# Designing a minibinder for a universal stress protein

Our target is a universal stress protein from Nocardioides.

Target sequence: MTVITGTDGSERAERAVTTAAGVALALGQPLVVVTVHREFGGETFGRLDEEQLMHPSEHAGAIANQSARRVVEEFPGLVAEGRAYAGKPAEGLLLAAADVDASLIVVGNRRVQGAGRVLGSIASEVTRQAPCDVYIAHTQE

We start from a minibinder of 63 residues: MREFSRSEEERERERERERERERDRRFARLLLVIRRWHALGLLKSTILYRRARGKMEIVYVAD

Co-folded model of the target and the binder:
């Protein structure tokens, strides 16, 4: 059984990853950190862009792997890896969950100021379609 | 000595019940972890959803 979470590399997303890592360790389950990228038609580009261009899947993989390495160092005993998925963020998380037969998806969410708690589009889509339990980690502050 | 043969349907139903019990135990452990960490001040307000058969159920952890 595996815990899934996502990151875009932002500080806010990384706080959710830290929460997911702690939960995964406490449950004795491995963590898979997912970064989702858009497939852009015509990934090949002009000469000037080739030297600095990283393929979307390579860039997403690098973000996910760096996040996984960070939490493995922070949480002794945790097994974690990074993976890249293409598509929309919620779609990618759901594909990853199916791929590893996930027991839990951890999704970050912000509170909406003055209006109380409102699920963002990613959290809303995941909770609607997830094949497993979902934990909404608050990432604000 | 008695014969203990069972139908394949009974064995399948028993496996299904075992899987449900395992899911219940896993969820109970998850809930304990979340509640403990919230009580220790390590988590902020959170929402935990339980995937039941055909449904997603909300389980609130205290603010």
């Amino acid at each position: 059984m595996t815990v899934i979470t996502g990151t875009d590399g932002s500080e806010r997303a990384e706080r959710a990853v830290t929460t997911a890592a702690g939960v995964a360790l406490a449950l004795g389950q491995p963590l898979v950190v997912v970064t989702v990228h858009r497939e852009f038609g015509g990934e090949t580009f002009g000469r000037l862009d080739e030297e600095q261009l990283m393929h979307p899947s390579e860039h997403a993989g690098a973000i996910a792997n760096q996040s996984a390495r960070r939490v493995v160092e922070e949480f002794p005993g945790l097994v974690a890896e990074g993976r890249a998925y293409a598509g929309k963020p919620a779609e990618g998380l759901l594909l990853a969950a199916a791929d590893v037969d996930a027991s839990l998806i951890v999704v970050g969410n912000r509170r909406v100021q003055g209006a109380g708690r409102v699920l963002g589009s990613i959290a809303s889509e995941v909770t609607r379609q997830a094949p497993c339990d979902v934990y909404i980690a608050h990432t604000q502050e | 000595m008695r014969e203990f043969s069972r139908s394949e349907e009974e064995r399948e139903r028993e496996r299904e019940r075992e899987r449900e019990r395992e899911r219940d135990r896993r969820f109970a452990r998850l809930l304990l972890v979340i509640r403990r960490w919230h009580a220790l001040g390590l988590l902020k307000s959170t929402i935990l959803y339980r995937r039941a058969r055909g449904k997603m159920e909300i389980v609130y952890v205290a603010d």

The site has two neighboring parts. One is a helical face of the target, carrying Thr19, Gly22, Val23, Ala26 and Leu27. The other is a strand running from Asp133 to His138. The binder lays its helix against the first and pairs a strand with the second, with a loop connecting the two.

Every structure and binding effect here is predicted by computation, so please don't take any as an experimental finding.

Each mutant is built on the best design so far. The mutation is always in the binder, and the partners I name are always in the target.

## The connecting loop and the end of the strand

Let's begin with p.Lys44Thr. This loop lysine rests against the target's His138 and hydrogen-bonds to the backbone of Gln140. How does the mutant stand against the starting design? It is predicted to underperform, so we keep lysine. Threonine only grazes His138, and although the binder's Val61 picks up Arg117, the shorter side chain probably lacks the reach this position needs.

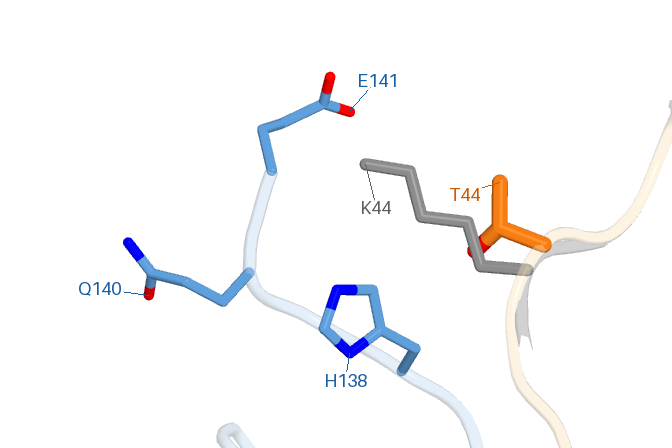
Here is p.Lys44Thr near His138, Gln140 and Glu141, with the old side chain gray, the new one orange and target residues blue. The close-ups each come from a single predicted structure, whose polar contacts are dashed; a bond that most other predictions lack is treated as absent in the text.

Next door is p.Leu43His, at a leucine that just brushes the target's Thr19 and Tyr135. With histidine in place, the binder appears to roughly match the starting design in predicted binding. Histidine leans on Tyr135 and hydrogen-bonds to it, while the binder's Met56 gains Asp133 and Val134. Perhaps the cost of taking a polar ring out of water cancels those gains. Leucine stays.

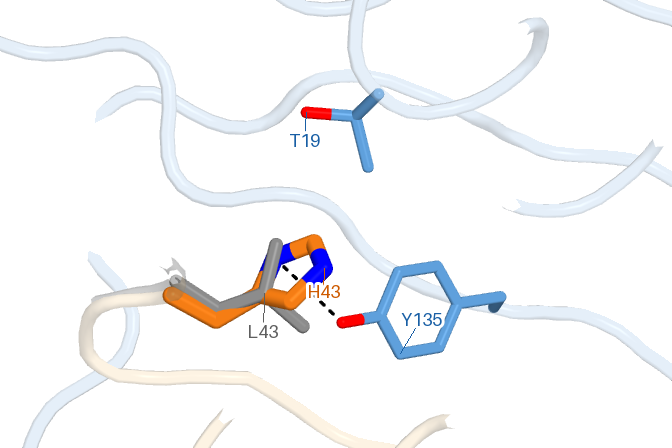
The mutation p.Leu43His is shown with the target's Thr19 and Tyr135.

Now take p.Arg51Lys, in the binder's first strand. Arginine hydrogen-bonds to the backbone of the target's Ala130, touches Pro131 and Cys132, and bonds through its own backbone to Asp133. Relative to the starting design, the mutant is expected to bind better, and we carry it forward. Lysine keeps the hydrogen bonds and Cys132 but lets go of Pro131, so the contacts don't explain the improvement.

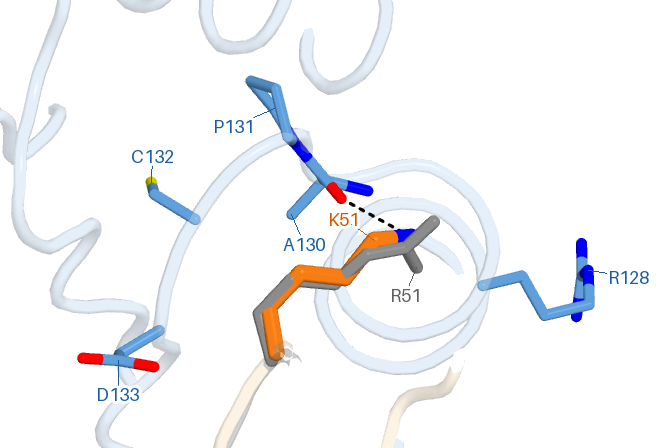
Here p.Arg51Lys sits beside the target's Ala130, Pro131, Cys132 and Asp133.

## Around the target's strand

On the binder's helix, p.Ile34Met replaces a side chain lying against the target's Tyr135. The outcome is a predicted loss of binding, and isoleucine stays. Methionine still touches Tyr135, so the contacts offer no explanation, though its more flexible chain may fit less snugly.

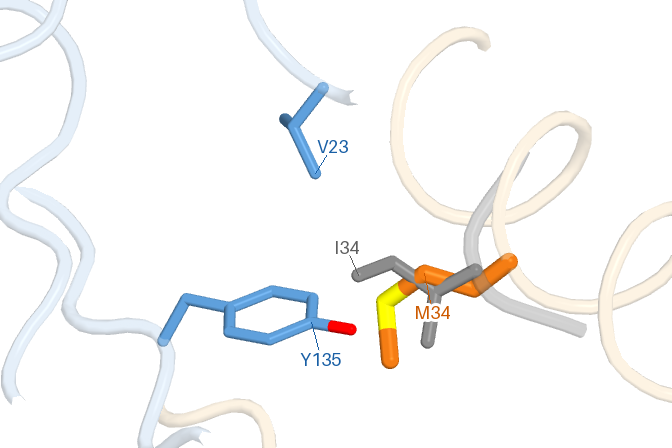
We see p.Ile34Met with the target's Val23 and Tyr135.

With p.Lys44Glu, we reverse the charge of the lysine that meets the target's His138 and Gln140. Its computed standing is below the best design so far. Glutamate touches Gln140 but gives up the hydrogen bond and His138. Elsewhere, the binder's Ile47 gains His138 and its Trp37 loses Val23. Like threonine, glutamate offers no long hydrogen-bond donor, which may be why we end up keeping lysine.

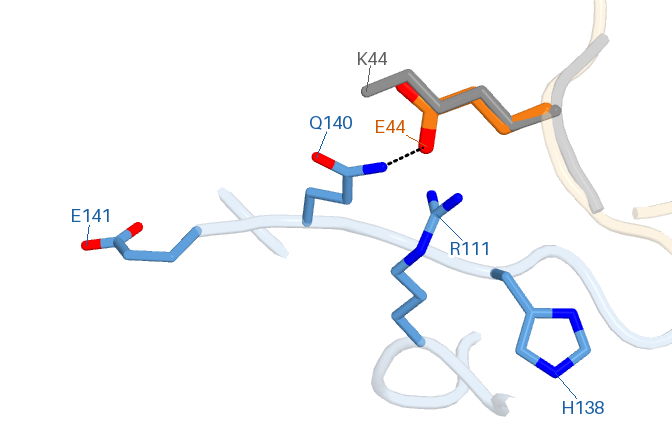
Around p.Lys44Glu are the target's Arg111, His138, Gln140 and Glu141.

What about p.Ile47Leu? This strand isoleucine pairs backbone to backbone with the target's Ile136 and also sits against it. With leucine in place, the binder is predicted to outbind the best design so far, so Leu47 joins Lys51. It preserves the Ile136 interactions and reaches the target's Arg117, although the binder's Trp37 slips off Val23. Moving the branch point outward plausibly lets the side chain cover more of this surface.

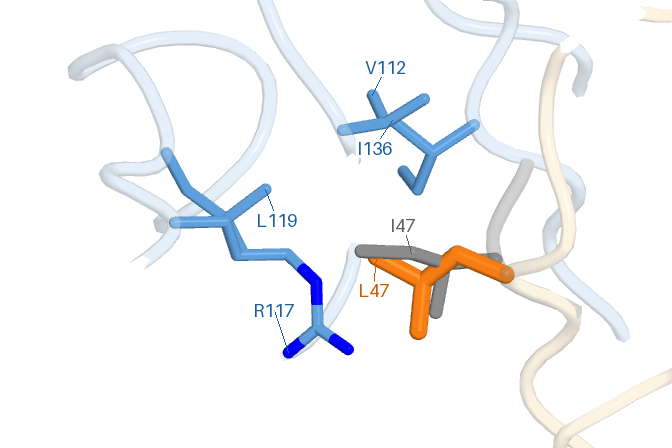
This is p.Ile47Leu among the target's Val112, Arg117, Leu119 and Ile136.

Back in the loop, consider p.Ser45Phe. Serine touches the target's Val112 and Tyr135, hydrogen-bonds through its backbone to Tyr135, and also bonds to the backbone of Ile136. Relative to the best design so far, the mutant is expected to bind far worse, and we drop it. Phenylalanine trades that whole network for His138, which the binder's Lys44 loses. A new bond from the binder's Thr46 to Tyr135 apparently cannot make up for it.

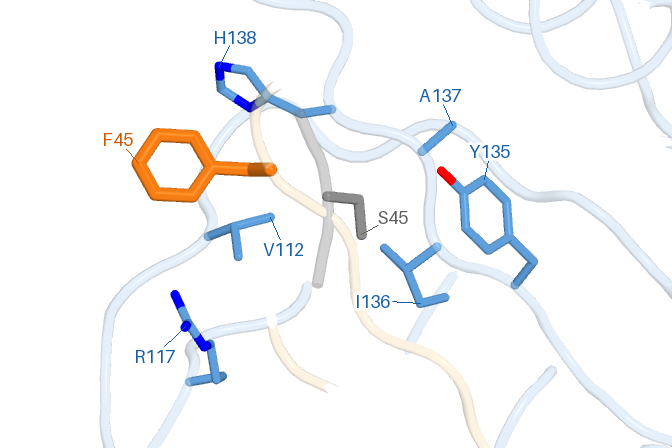
The view of p.Ser45Phe includes the target's Val112, Tyr135, Ile136 and His138.

Then comes p.Ser45Tyr, which puts a hydroxyl-bearing ring where serine meets the target's Val112, Tyr135 and Ile136. The outcome is a large loss of modelled binding, so serine stays. Tyrosine lies against Arg117 and His138 instead, with none of serine's hydrogen bonds. Presumably a hydroxyl helps here only when held close to the backbone.

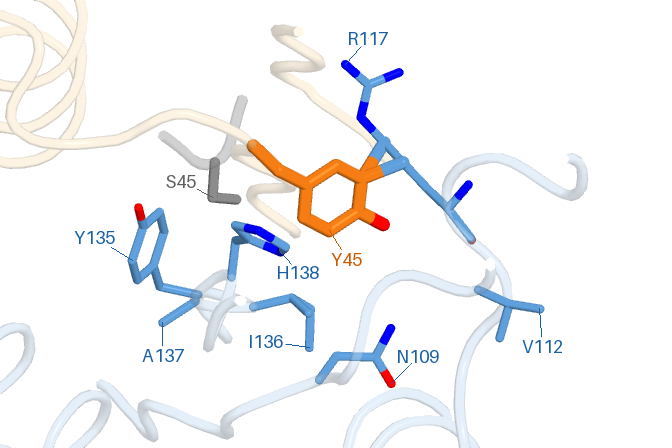
Here is p.Ser45Tyr with the target's Val112, Arg117, Tyr135, Ile136 and His138.

## The helical face and the surroundings of target Tyr135

We move to the binder's helix for p.Trp37Asn. In the best design so far, this tryptophan rests on the target's Gly22. Set against that design, the mutant underperforms in the prediction and is left behind. Asparagine finds no lasting partner. Glycine has no side chain, so covering it probably takes something larger and less polar.

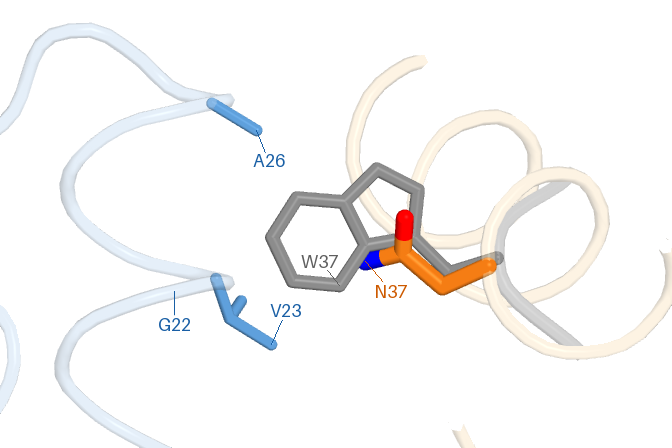
The mutation p.Trp37Asn faces the target's Gly22, Val23 and Ala26.

With p.Leu43Ile, we reshape the loop leucine that skims the target's Thr19 and Tyr135. With isoleucine there, predicted binding falls short of the best design so far, and we keep leucine. Only a faint touch on Tyr135 remains, though the binder's Arg26 gains Ser103 and its Trp37 regains Val23. Since histidine is tolerated, the trouble may be branching right next to the backbone.

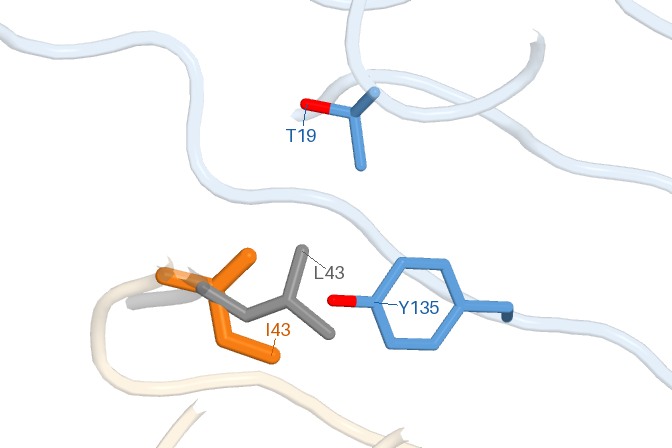
We see p.Leu43Ile beside the target's Thr19 and Tyr135.

In the strand, p.Leu48Met changes another residue that presses on the target's Tyr135. Compared with the best design so far, it is expected to bind far worse, so leucine stays. Methionine still meets Tyr135, while the binder's Met56 gains Val134 and its Arg29 loses Leu27. Those shifts hardly explain so large a drop; leucine's exact shape may matter.

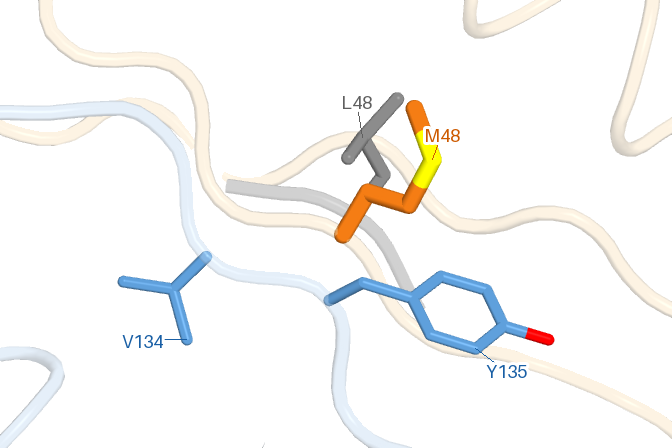
Here p.Leu48Met appears with the target's Val134 and Tyr135.

Now p.Ile34Val trims a carbon from the helix isoleucine that leans on the same target tyrosine. The result is a loss of computed binding, and we don't keep it. Valine retains Tyr135, the binder's Ser45 gains Gln113, and its Thr46 bonds to Tyr135. With both valine and methionine falling behind, I infer that isoleucine fills this space more exactly.

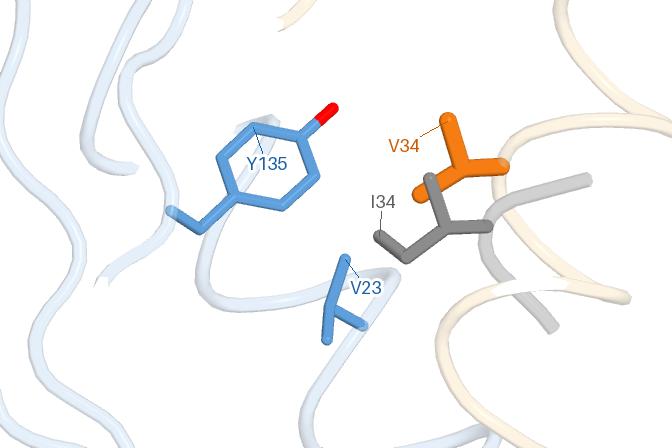
This is p.Ile34Val next to the target's Val23 and Tyr135.

Earlier in the helix, p.Ala28Val alters a residue with no persistent target contact. Its predicted standing is below the best design so far, so alanine stays. Valine makes no stable contact either, leaving the interface silent on the cause. One possibility is valine's weaker tendency to form a helix.

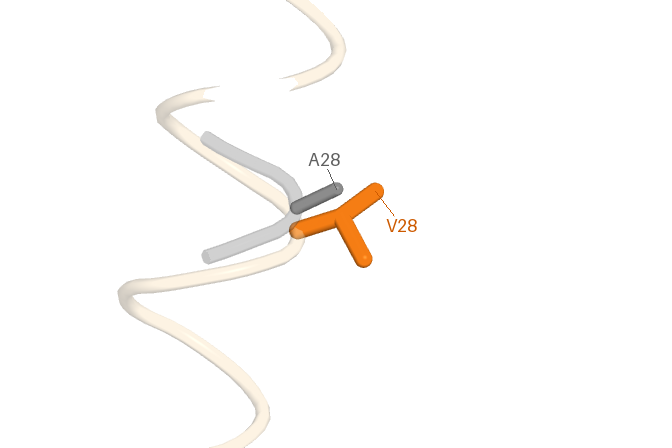
The mutation p.Ala28Val is shown with no target residue near enough to draw.

## Across the loop, helix and strand

Try p.Ser45Leu, an aliphatic replacement for the serine that engages the target's Val112, Tyr135 and Ile136. With leucine in place, the binder is predicted to fall far below the best design so far, and we retain serine. Leucine touches Arg111 and His138, serine's hydrogen bonds vanish, and the binder's Arg29 loses Leu27. As with the rings, there seems to be no room for bulk where serine sits.

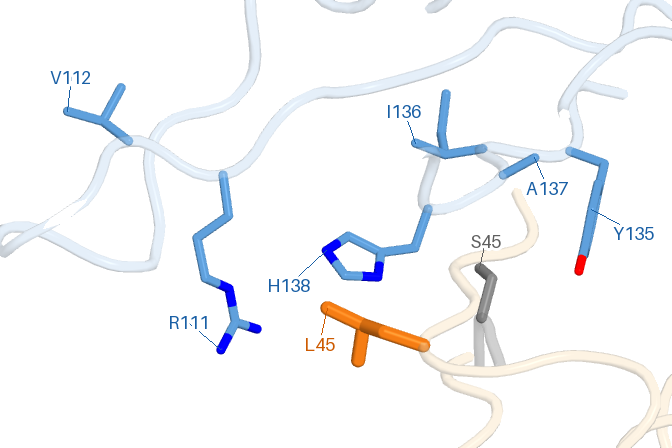
Around p.Ser45Leu are the target's Arg111, Val112, Tyr135, Ile136 and His138.

On the helix, p.Trp37Phe replaces the tryptophan lying over the target's Gly22. Relative to the best design so far, it is expected to bind better, and we carry it forward. Phenylalanine covers Gly22, Val23 and Ala26. The binder's Leu30 also gains Asp133, its Val33 gains Leu27, and its Leu43 settles onto Thr19. A compact ring may let the helices sit closer while supplying the nonpolar surface that asparagine lacks.

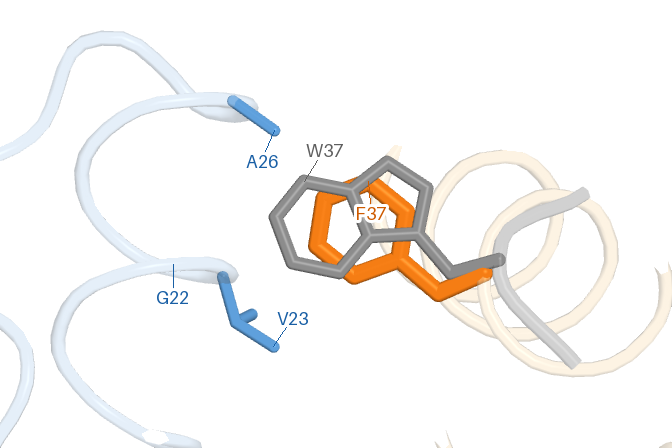
Here p.Trp37Phe faces the target's Gly22, Val23 and Ala26.

In the strand, p.Tyr49His changes a tyrosine that touches the target's Thr127, Val134 and Ile136 and pairs with the backbone of Val134. The outcome is a large predicted loss of binding, so tyrosine stays. Histidine keeps everything except Ile136. The binder also loses the contacts of its Leu30 with Asp133 and its Val33 with Leu27, along with the backbone bond from its Ser45 to Tyr135. The smaller, more polar ring probably covers this patch poorly and loosens the wider fit.

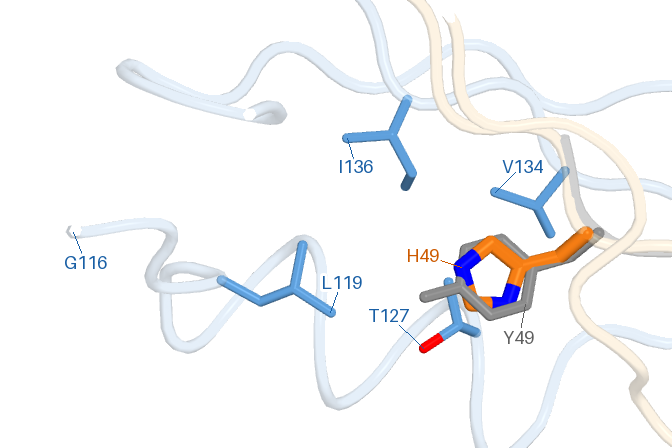
We see p.Tyr49His with the target's Leu119, Thr127, Val134 and Ile136.

## The interface as a whole

Our best design overall is p.Trp37Phe + p.Ile47Leu + p.Arg51Lys. It is predicted to bind far better than the start, and its interface is modelled with confidence.

Final sequence: MREFSRSEEERERERERERERERDRRFARLLLVIRRFHALGLLKSTLLYRKARGKMEIVYVAD

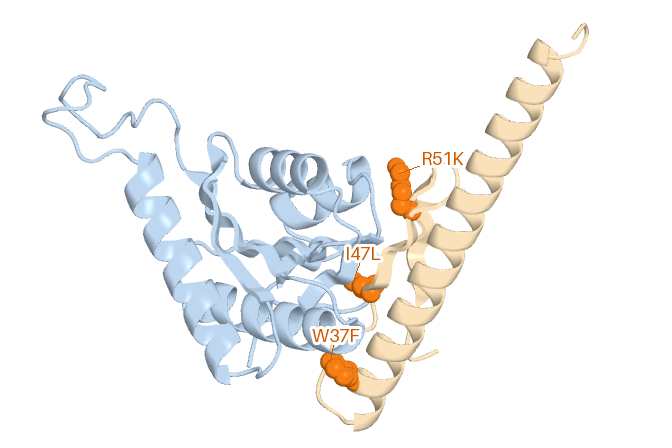
The final complex shows the target in pale blue and the binder in pale orange, with side chains that differ from the start as orange spheres.

So what does this target want? The predictions favor a binder strand paired with the target's Val134 and Ile136, with leucine at binder position 47 and tyrosine's large ring at 49. In the final model, Leu47 touches the target's Val112 and Ile136, so its earlier Arg117 contact may be incidental. At binder position 51, lysine is favored over arginine for reasons the contacts don't reveal.

Against the target's helix, the predictions favor a nonpolar face, with phenylalanine at binder position 37 alongside Leu30 and Val33, neither of which is varied here. Around the target's Tyr135, they favor the particular shapes of the binder's Ile34 and Leu48. In the binder's loop, they favor a small, hydrogen-bonding serine at 45, a long lysine at 44, and leucine or histidine at 43.

The largest predicted penalties in the binder come from bulk at 45, methionine at 48 and histidine at 49, so avoid those first. And be wary of swaps that look harmless: the predictions also disfavor valine at 28, valine or methionine at 34, and isoleucine at 43.